Side-chain replacements in a minibinder for RNA polymerase subunit epsilon

The starting design is a helical minibinder of 90 residues that rests mainly through its second and third helices on DNA-directed RNA polymerase subunit epsilon from Lactobacillaceae. Every structure here, and every gain, loss or lack of change, is computed rather than measured.

Target sequence: MIYKVLYQPNPQENPKRESTKSLYLNANTEAEVRDLIRDNTSYTVEYIQPLAGKHLEFEQKEPGFKITEFK

Starting binder sequence: GEEEEEEEEEIRLRKLLKGAKREREVFIKTLQFLEGPESSIFEKIFRGKDSKKKRLKKIKKYLKKLVKEKKISKKVGKIIAKNFAKVPPQ

Structure prediction before any mutation:
């Protein structure tokens, strides 16, 4: 399942609208998404949104859509 | 019933937004309430480069569209718009 993650990239800075970013992950559960972010980044997760059906189709058509993969 | 479900949803939304003190917080909580492509469209408005004033106008316009399309109730739309209007940008 594809998840959209909203996050703050720098935990040393106060959260701001301008610094809010998104990425997309393939995972089985929201808990796995949180684990992947915790284990591979220093991002602060703000929101995790599962994407399916028409919502996923909408997001896949947006410029810059790509699945983030951790090594 | 349906009337009770609508009132419960309004109460849930008010509780969800009660603690939000910044535009970013209202936005994140609003995404938790919205479903489907609507949340992505809302995000594009939020992450745009417009001033707070212009963003608020776009948000209100989009919420009115969602009410017209019967995707949210008029009361839900008003609650969301009010919460965006009363908080500082950030």
């Amino acid at each position: 399942m594809i998840y959209k993650v909203l996050y703050q990239p720098n935990p040393q800075e106060n959260p701001k609208r301008e610094s809010t970013k998104s990425l997309y992950l393939n995972a089985n559960t929201e808990a796995e998404v949180r684990d992947l972010i915790r284990d591979n980044t220093s991002y602060t997760v703000e929101y995790i949104q599962p994407l399916a059906g028409k919502h996923l189709e909408f997001e896949q058509k947006e410029p810059g859509f790509k699945i983030t993969e951790f090594k | 019933g349906e009337e009770e479900e609508e009132e419960e949803e309004e109460i849930r939304l008010r509780k969800l937004l009660k603690g939000a003190k910044r535009e970013r917080e209202v936005f994140i909580k609003t995404l938790q309430f919205l479903e489907g492509p609507e949340s992505s469209i809302f995000e594009k408005i939020f992450r745009g480069k417009d001033s707070k004033k212009k963003r608020l106008k776009k948000i209100k316009k989009y919420l009115k569209k969602l009410v017209k399309e019967k995707k949210i109730s008029k009361k839900v739309g008003k609650i969301i718009a009010k919460n965006f209007a009363k908080v500082p940008p950030q």

On the binder's second helix, Arg24 forms a salt bridge with target Glu46, Phe27 lies against target Leu6, and Ile28, Leu31 and Gln32 gather around target Tyr47. The third helix begins beside target His55 and Phe58, pairs its Glu43 and Lys44 with target Lys4 and Glu62, and ends near target Arg17. Each round makes replacements in the current lead, the best binder so far.

Round 1. Can you tell whether Ile28Val with Gln90Ile improves or worsens modelled binding?

Prediction: The pair worsens it. Ile28 touches target Glu46 and Tyr47, while the shorter valine reaches only Tyr47. At the binder's tail, Gln90 rests against target Lys16, whereas isoleucine only grazes target Pro15. Thinner packing at either site could be responsible.

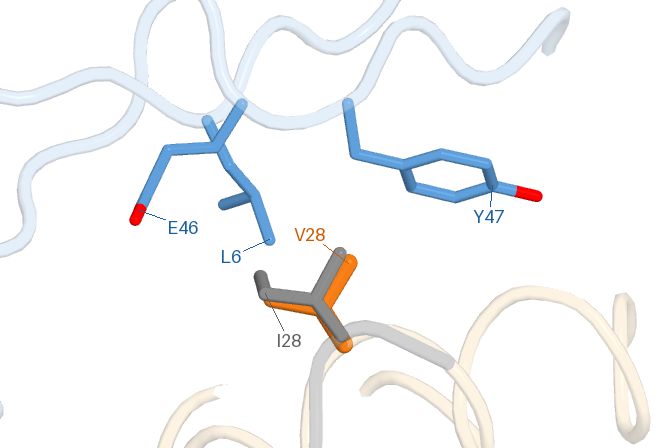
Ile28Val, with the old side chain in gray, the new one in orange, and target Leu6, Glu46 and Tyr47 in blue. The close-ups each come from a single predicted structure, whose polar contacts are dashed; the text counts only contacts that most of the models share.

Round 2. Would one expect the variant with Gln32Phe and Gln90Asp to bind less well than the current lead?

Prediction: Yes, weaker binding is expected. Phenylalanine leans on target Tyr47 as glutamine does, and Asp90 stays against target Lys16 while adding a hydrogen bond to the backbone of target Arg17. Elsewhere, binder Ser39 loses its hydrogen bond to target Gln49. That loss may matter, but neither replacement can be singled out.

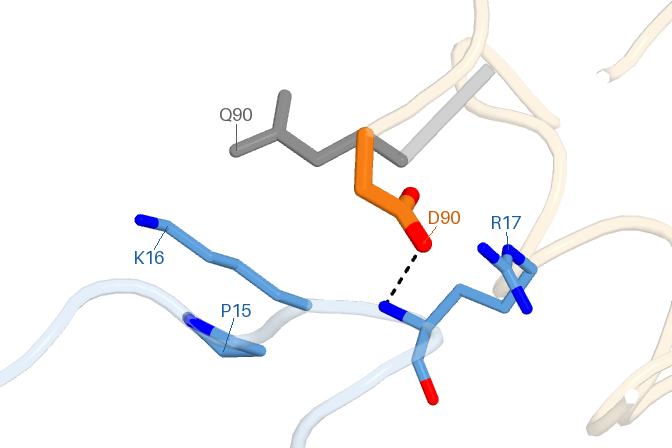
Gln90Asp with target Pro15, Lys16 and Arg17.

Round 3. Is predicted binding preserved with Pro37Gln and Phe46Leu?

Prediction: No, it is reduced. Pro37 opens the third helix against target His55 and Phe58, and glutamine only brushes His55. Leu46 keeps the packing and backbone hydrogen bond with target Arg17 and also meets target Thr20. Binder Ser40 loses its hydrogen bond to target His55, and target Ser22 switches partners from binder Arg47 to Glu43. Losing proline's fit against aromatic rings is a plausible cause, though leucine may contribute.

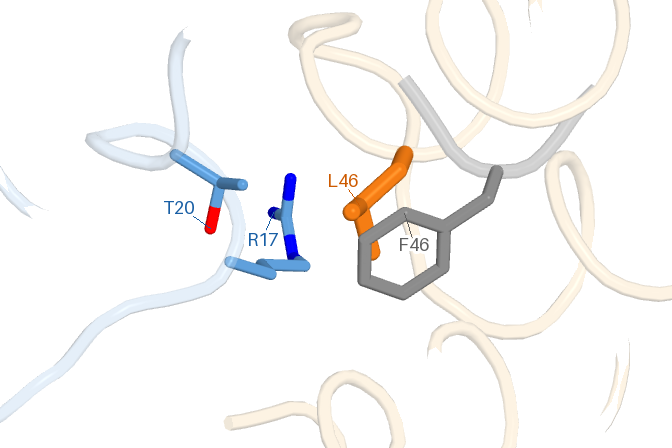
Phe46Leu with target Arg17 and Thr20.

Round 4. How would you rate Gly48Ser for computed affinity: positive, negative or null?

Prediction: Null, most likely. This loop residue after the third helix hydrogen-bonds to target Arg17 through its backbone, which serine can do too. The current lead keeps glycine.

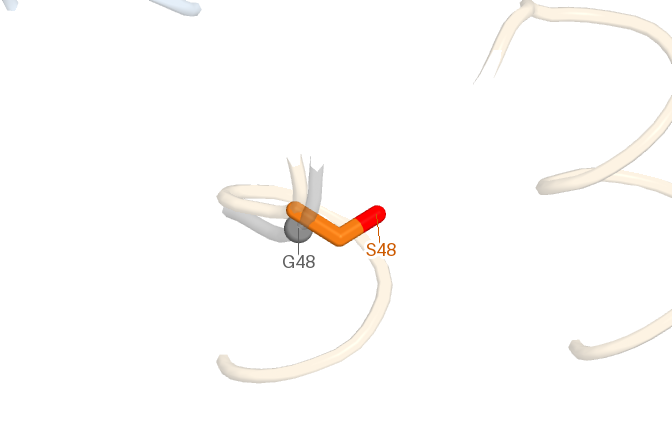
Gly48Ser, with no target residue near enough to draw.

Round 5. Does Ile28Trp improve or worsen predicted binding?

Prediction: It worsens it. Tryptophan retains isoleucine's contacts with target Glu46 and Tyr47 and extends to target Leu6 and Thr20. Binder Arg24 and Gln32 also gain hydrogen bonds, to target Pro15 and Tyr47 respectively. These additions do not explain the decline, though the large ring may fit less comfortably than isoleucine.

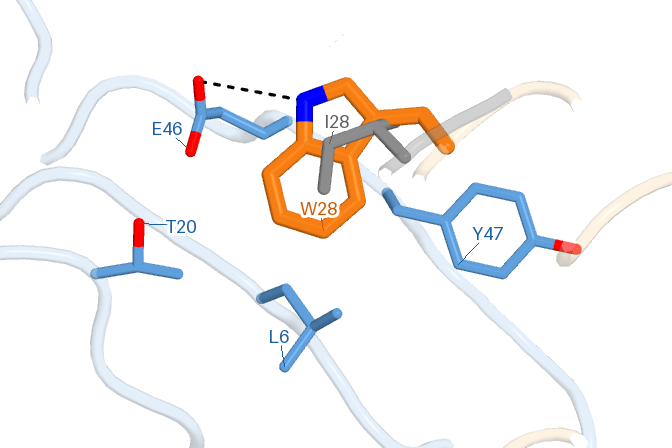
Ile28Trp with target Leu6, Thr20, Glu46 and Tyr47.

Round 6. Would one anticipate weaker binding from Ser40Tyr with Ile79Tyr?

Prediction: Yes, weaker binding is anticipated. Ser40, on the third helix, hydrogen-bonds to target His55 and Glu59 and touches target Phe58. Tyrosine lies against all of these but bonds to target Glu62 instead, and binder Pro37 loses contact with Phe58. A small hydroxyl side chain may suit this spot better. Position 79, on the fifth helix, has no lasting target contact either way, yet could act through the fold.

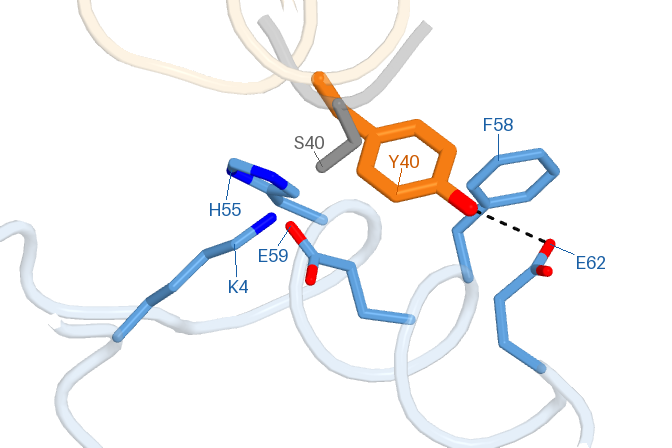
Ser40Tyr with target Lys4, His55, Phe58, Glu59 and Glu62.

Round 7. Is modelled binding preserved in the Gln32Ser variant?

Prediction: Yes, essentially preserved. Serine still sits against target Tyr47, which suggests that this contact does not need glutamine's length. The replacement is not carried forward.

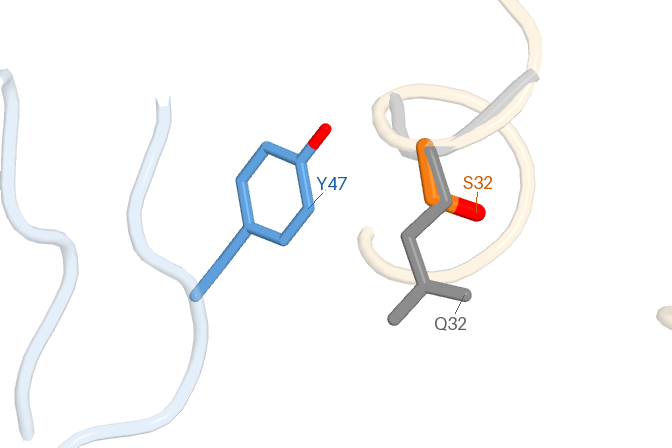
Gln32Ser with target Tyr47.

Round 8. Is Arg24Lys positive, negative or null for predicted affinity?

Prediction: Negative, most likely. Lysine keeps the salt bridge with target Glu46 and the contact with target Pro15, but no longer rests on target Lys16. Charge alone seems insufficient here, and arginine's broad, flat guanidinium group may fit better between the target's loop and strand.

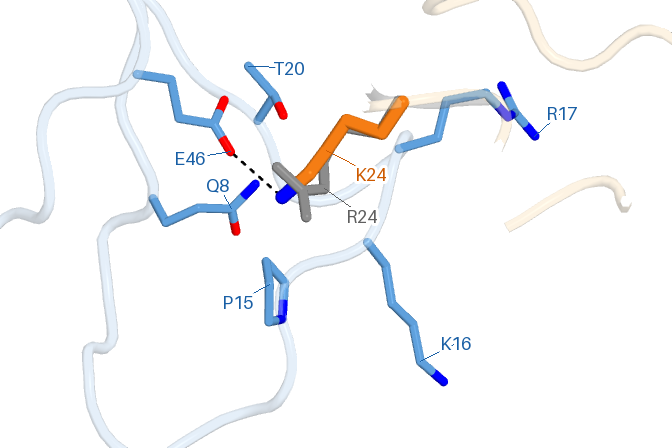
Arg24Lys with target residues including Pro15, Lys16 and Glu46.

Round 9. Can you tell whether Phe46Tyr improves or worsens computed binding?

Prediction: It improves it, and this variant becomes the current lead. Both residues lie against target Arg17 and hydrogen-bond to it through the backbone, so the contacts do not explain the gain. Aromatic rings often associate well with arginine, and the added hydroxyl may suit these polar surroundings.

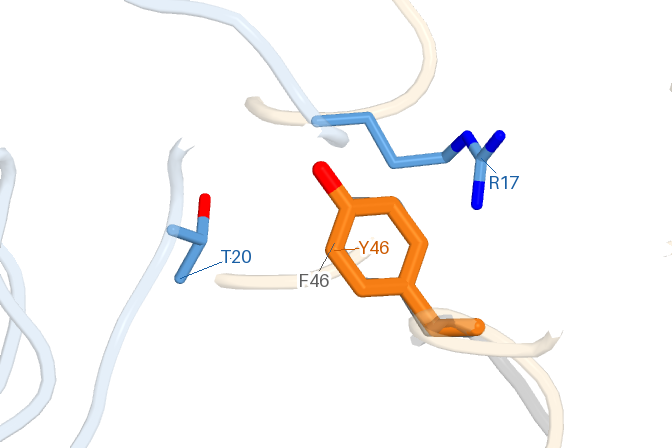
Phe46Tyr with target Arg17 and Thr20.

Round 10. Would one expect the variant with Leu31Gln and Glu43Gln to bind less well than the current lead?

Prediction: Yes, far weaker binding is expected, and the binder can no longer be placed reliably on the target. In the current lead, Leu31 nestles against target Tyr47 and makes a backbone hydrogen bond to it, while Glu43 forms a salt bridge with target Lys4 and touches target Leu6. The pair removes a hydrophobic side chain from one helix and a complementary charge from the other. Either loss, or both, could be to blame.

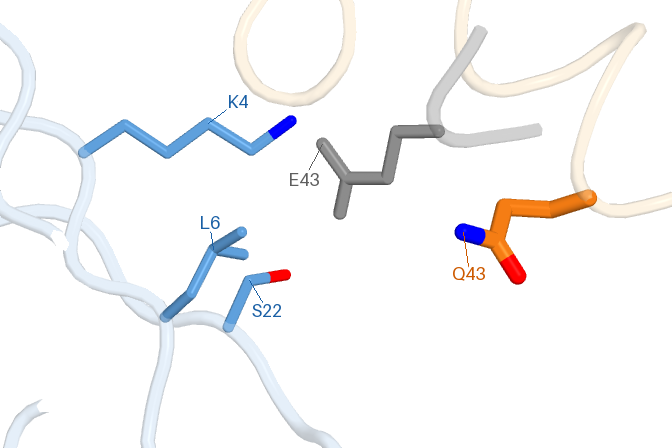
Glu43Gln laid onto the earlier design's pose, with target Lys4, Leu6 and Ser22.

Round 11. Does the Leu31Met variant preserve predicted binding?

Prediction: Yes, essentially. Methionine still covers target Tyr47, although the backbone hydrogen bond is absent. Hydrophobic contact with the ring therefore looks more important than that bond. Leucine stays.

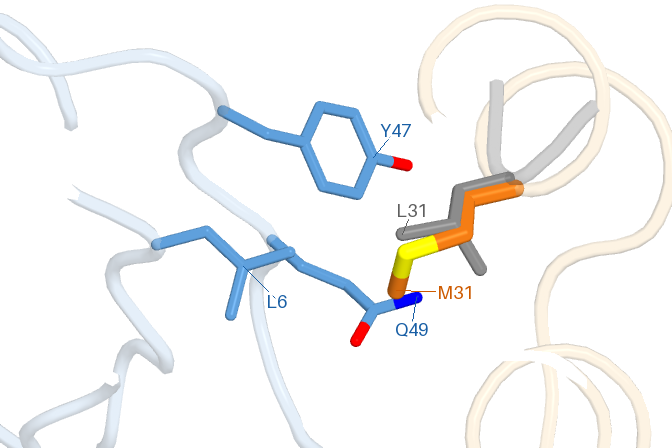
Leu31Met with target Leu6, Tyr47 and Gln49.

Round 12. Would you rate Gly36His with Tyr46Asp as positive, negative or null for modelled affinity?

Prediction: Strongly negative, most likely, with no dependable bound arrangement to inspect. In the current lead, Gly36 lies in the loop between the second and third helices, its backbone hydrogen-bonded to target His55, and Tyr46 rests on target Arg17. Histidine may hinder a turn that glycine makes easily, and aspartate offers arginine an opposite charge but no ring. Their effects cannot be separated.

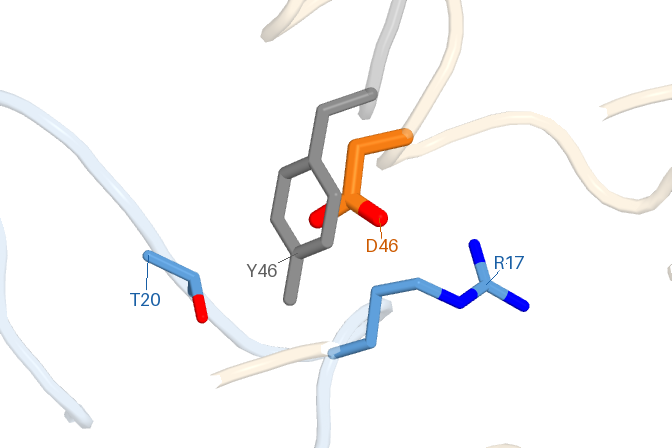
Tyr46Asp with target Arg17 and Thr20.

Round 13. Does Asp50Ser improve or worsen computed binding?

Prediction: Neither; it looks neutral. Either residue in this loop only skims target Arg17, so the negative charge seems to contribute little. Binder Arg24 loses contact with target Lys16 at no evident cost, which suggests that this contact alone does not explain Arg24Lys. Aspartate stays.

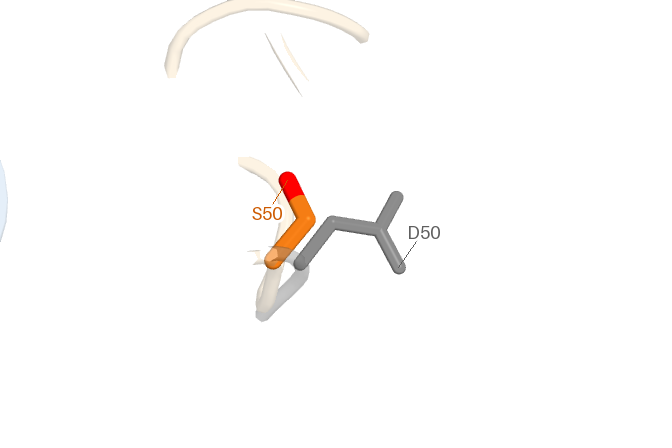
Asp50Ser, with no target residue close enough to show.

Round 14. Would one anticipate that the Phe33Val variant binds less well than the current lead?

Prediction: No, one would anticipate better binding, and Val33 joins Tyr46 in the current lead. Neither residue at this second-helix position makes persistent contact with the target, so the interface offers no direct explanation. The smaller side chain may change how the binder's helices settle together.

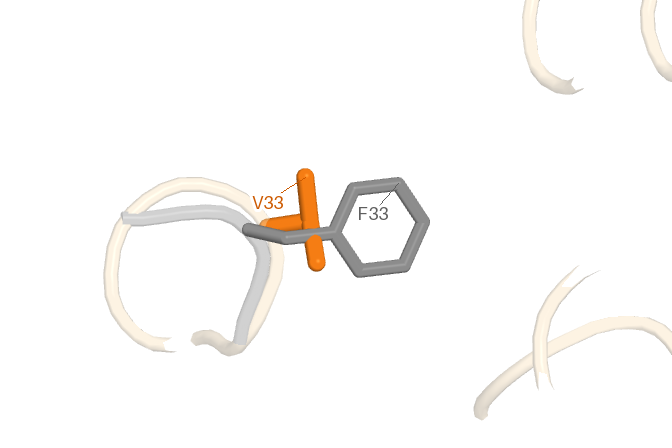
Phe33Val, with no target residue within drawing range.

Round 15. Is computed binding preserved in the Gln32Asp variant?

Prediction: No, it is reduced. Glutamine's packing against target Tyr47 gives way to a hydrogen bond with it. Since serine is tolerated, shortness is an unlikely cause. The negative charge may be the problem, as a carboxylate is costly to draw out of water.

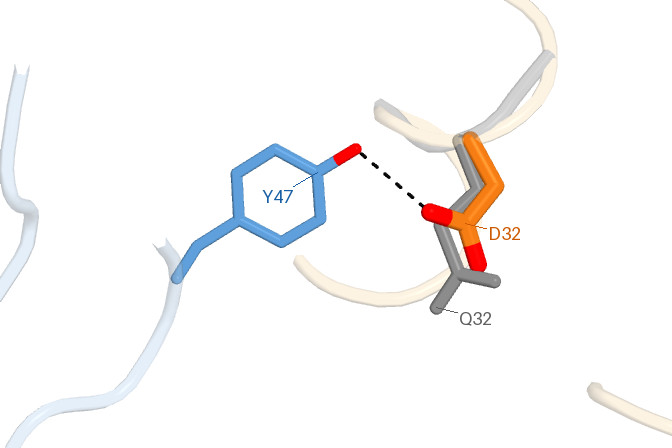
Gln32Asp with target Tyr47.

Round 16. How does Glu25Arg rate for predicted affinity: positive, negative or null?

Prediction: Null, most likely. Although it neighbors binder Arg24, position 25 does not consistently touch the target with either side chain, which is probably why reversing its charge matters little. Glutamate stays.

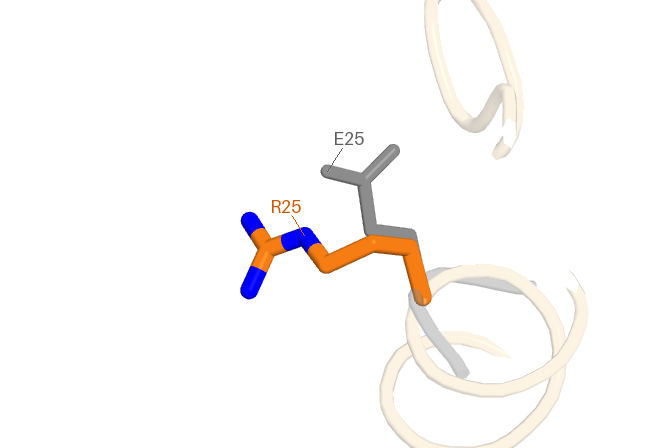
Glu25Arg, with no target residue near enough to draw.

Round 17. Can you tell whether Ile79Leu with Pro89Glu improves or worsens modelled binding?

Prediction: The pair improves it, and both enter the current lead. Pro89, in the binder's tail, has no stable target contact, whereas glutamate forms a salt bridge with target Arg17, despite also approaching the negative charge of target Glu18. Position 79 remains off the interface. The new bridge is an appealing explanation, but leucine could help within the fold, and neither replacement is tested alone.

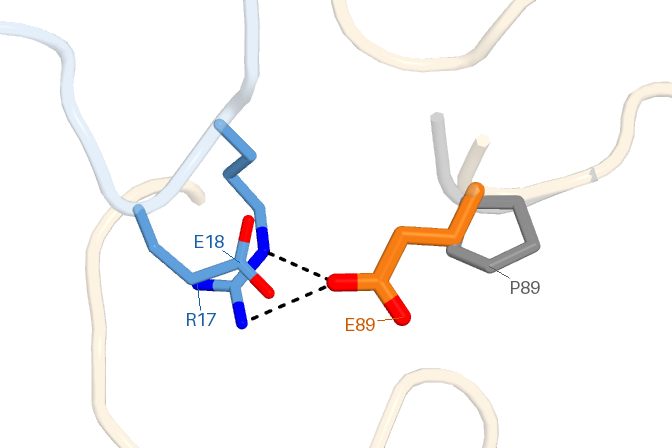
Pro89Glu with target Arg17 and Glu18.

Round 18. Would one expect Gly48Ser to weaken binding when made in this current lead?

Prediction: No, comparable binding is expected. As in the starting design, the backbone hydrogen bond to target Arg17 survives and serine adds no target contact. Glycine stays.

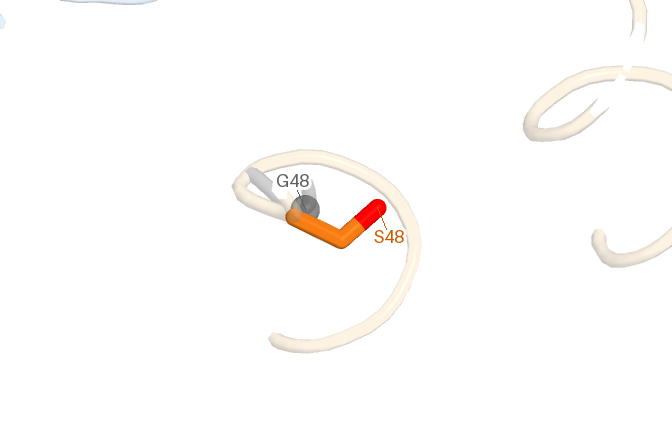
Gly48Ser, with no target residue close enough to show.

The best design overall carries Phe33Val, Phe46Tyr, Ile79Leu and Pro89Glu. It is predicted to be far better than the starting design, and its interface is modelled with confidence.

Final binder sequence: GEEEEEEEEEIRLRKLLKGAKREREVFIKTLQVLEGPESSIFEKIYRGKDSKKKRLKKIKKYLKKLVKEKKISKKVGKLIAKNFAKVPEQ

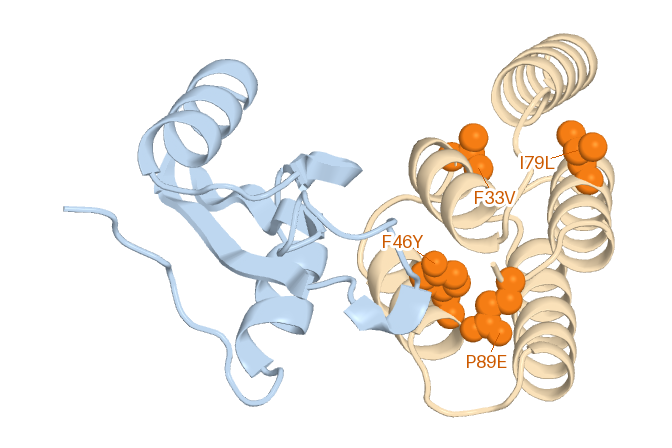
The whole final complex, with the target in pale blue, the binder in pale orange and the side chains that differ from the start as orange spheres.

On the binder's second helix, the predictions favor arginine over lysine at 24, facing target Glu46, and medium-sized hydrophobic residues against target Tyr47: isoleucine at 28 and leucine or methionine at 31. Position 32 accepts uncharged glutamine or serine. Tryptophan at 28 and aspartate at 32 are best avoided, even though each adds hydrogen bonding.

Around target His55 and Phe58, the favored designs keep the binder's compact Gly36, Pro37 and Ser40, with Glu43 nearby to meet target Lys4. Larger residues at the compact positions, or glutamine at 31 and 43, appear only in poorer variants, though always as paired replacements. Binder Phe27, Ser39, Ile41, Lys44, Arg47 and Arg55 also line the interface, but their preferences are untested.

At target Arg17, the predictions favor an aromatic ring at binder position 46, preferably tyrosine, a backbone hydrogen bond from glycine or serine at 48, and glutamate at 89, whose benefit is seen only together with Leu79. Away from the target they favor valine over phenylalanine at 33, so positions outside the interface deserve attention too.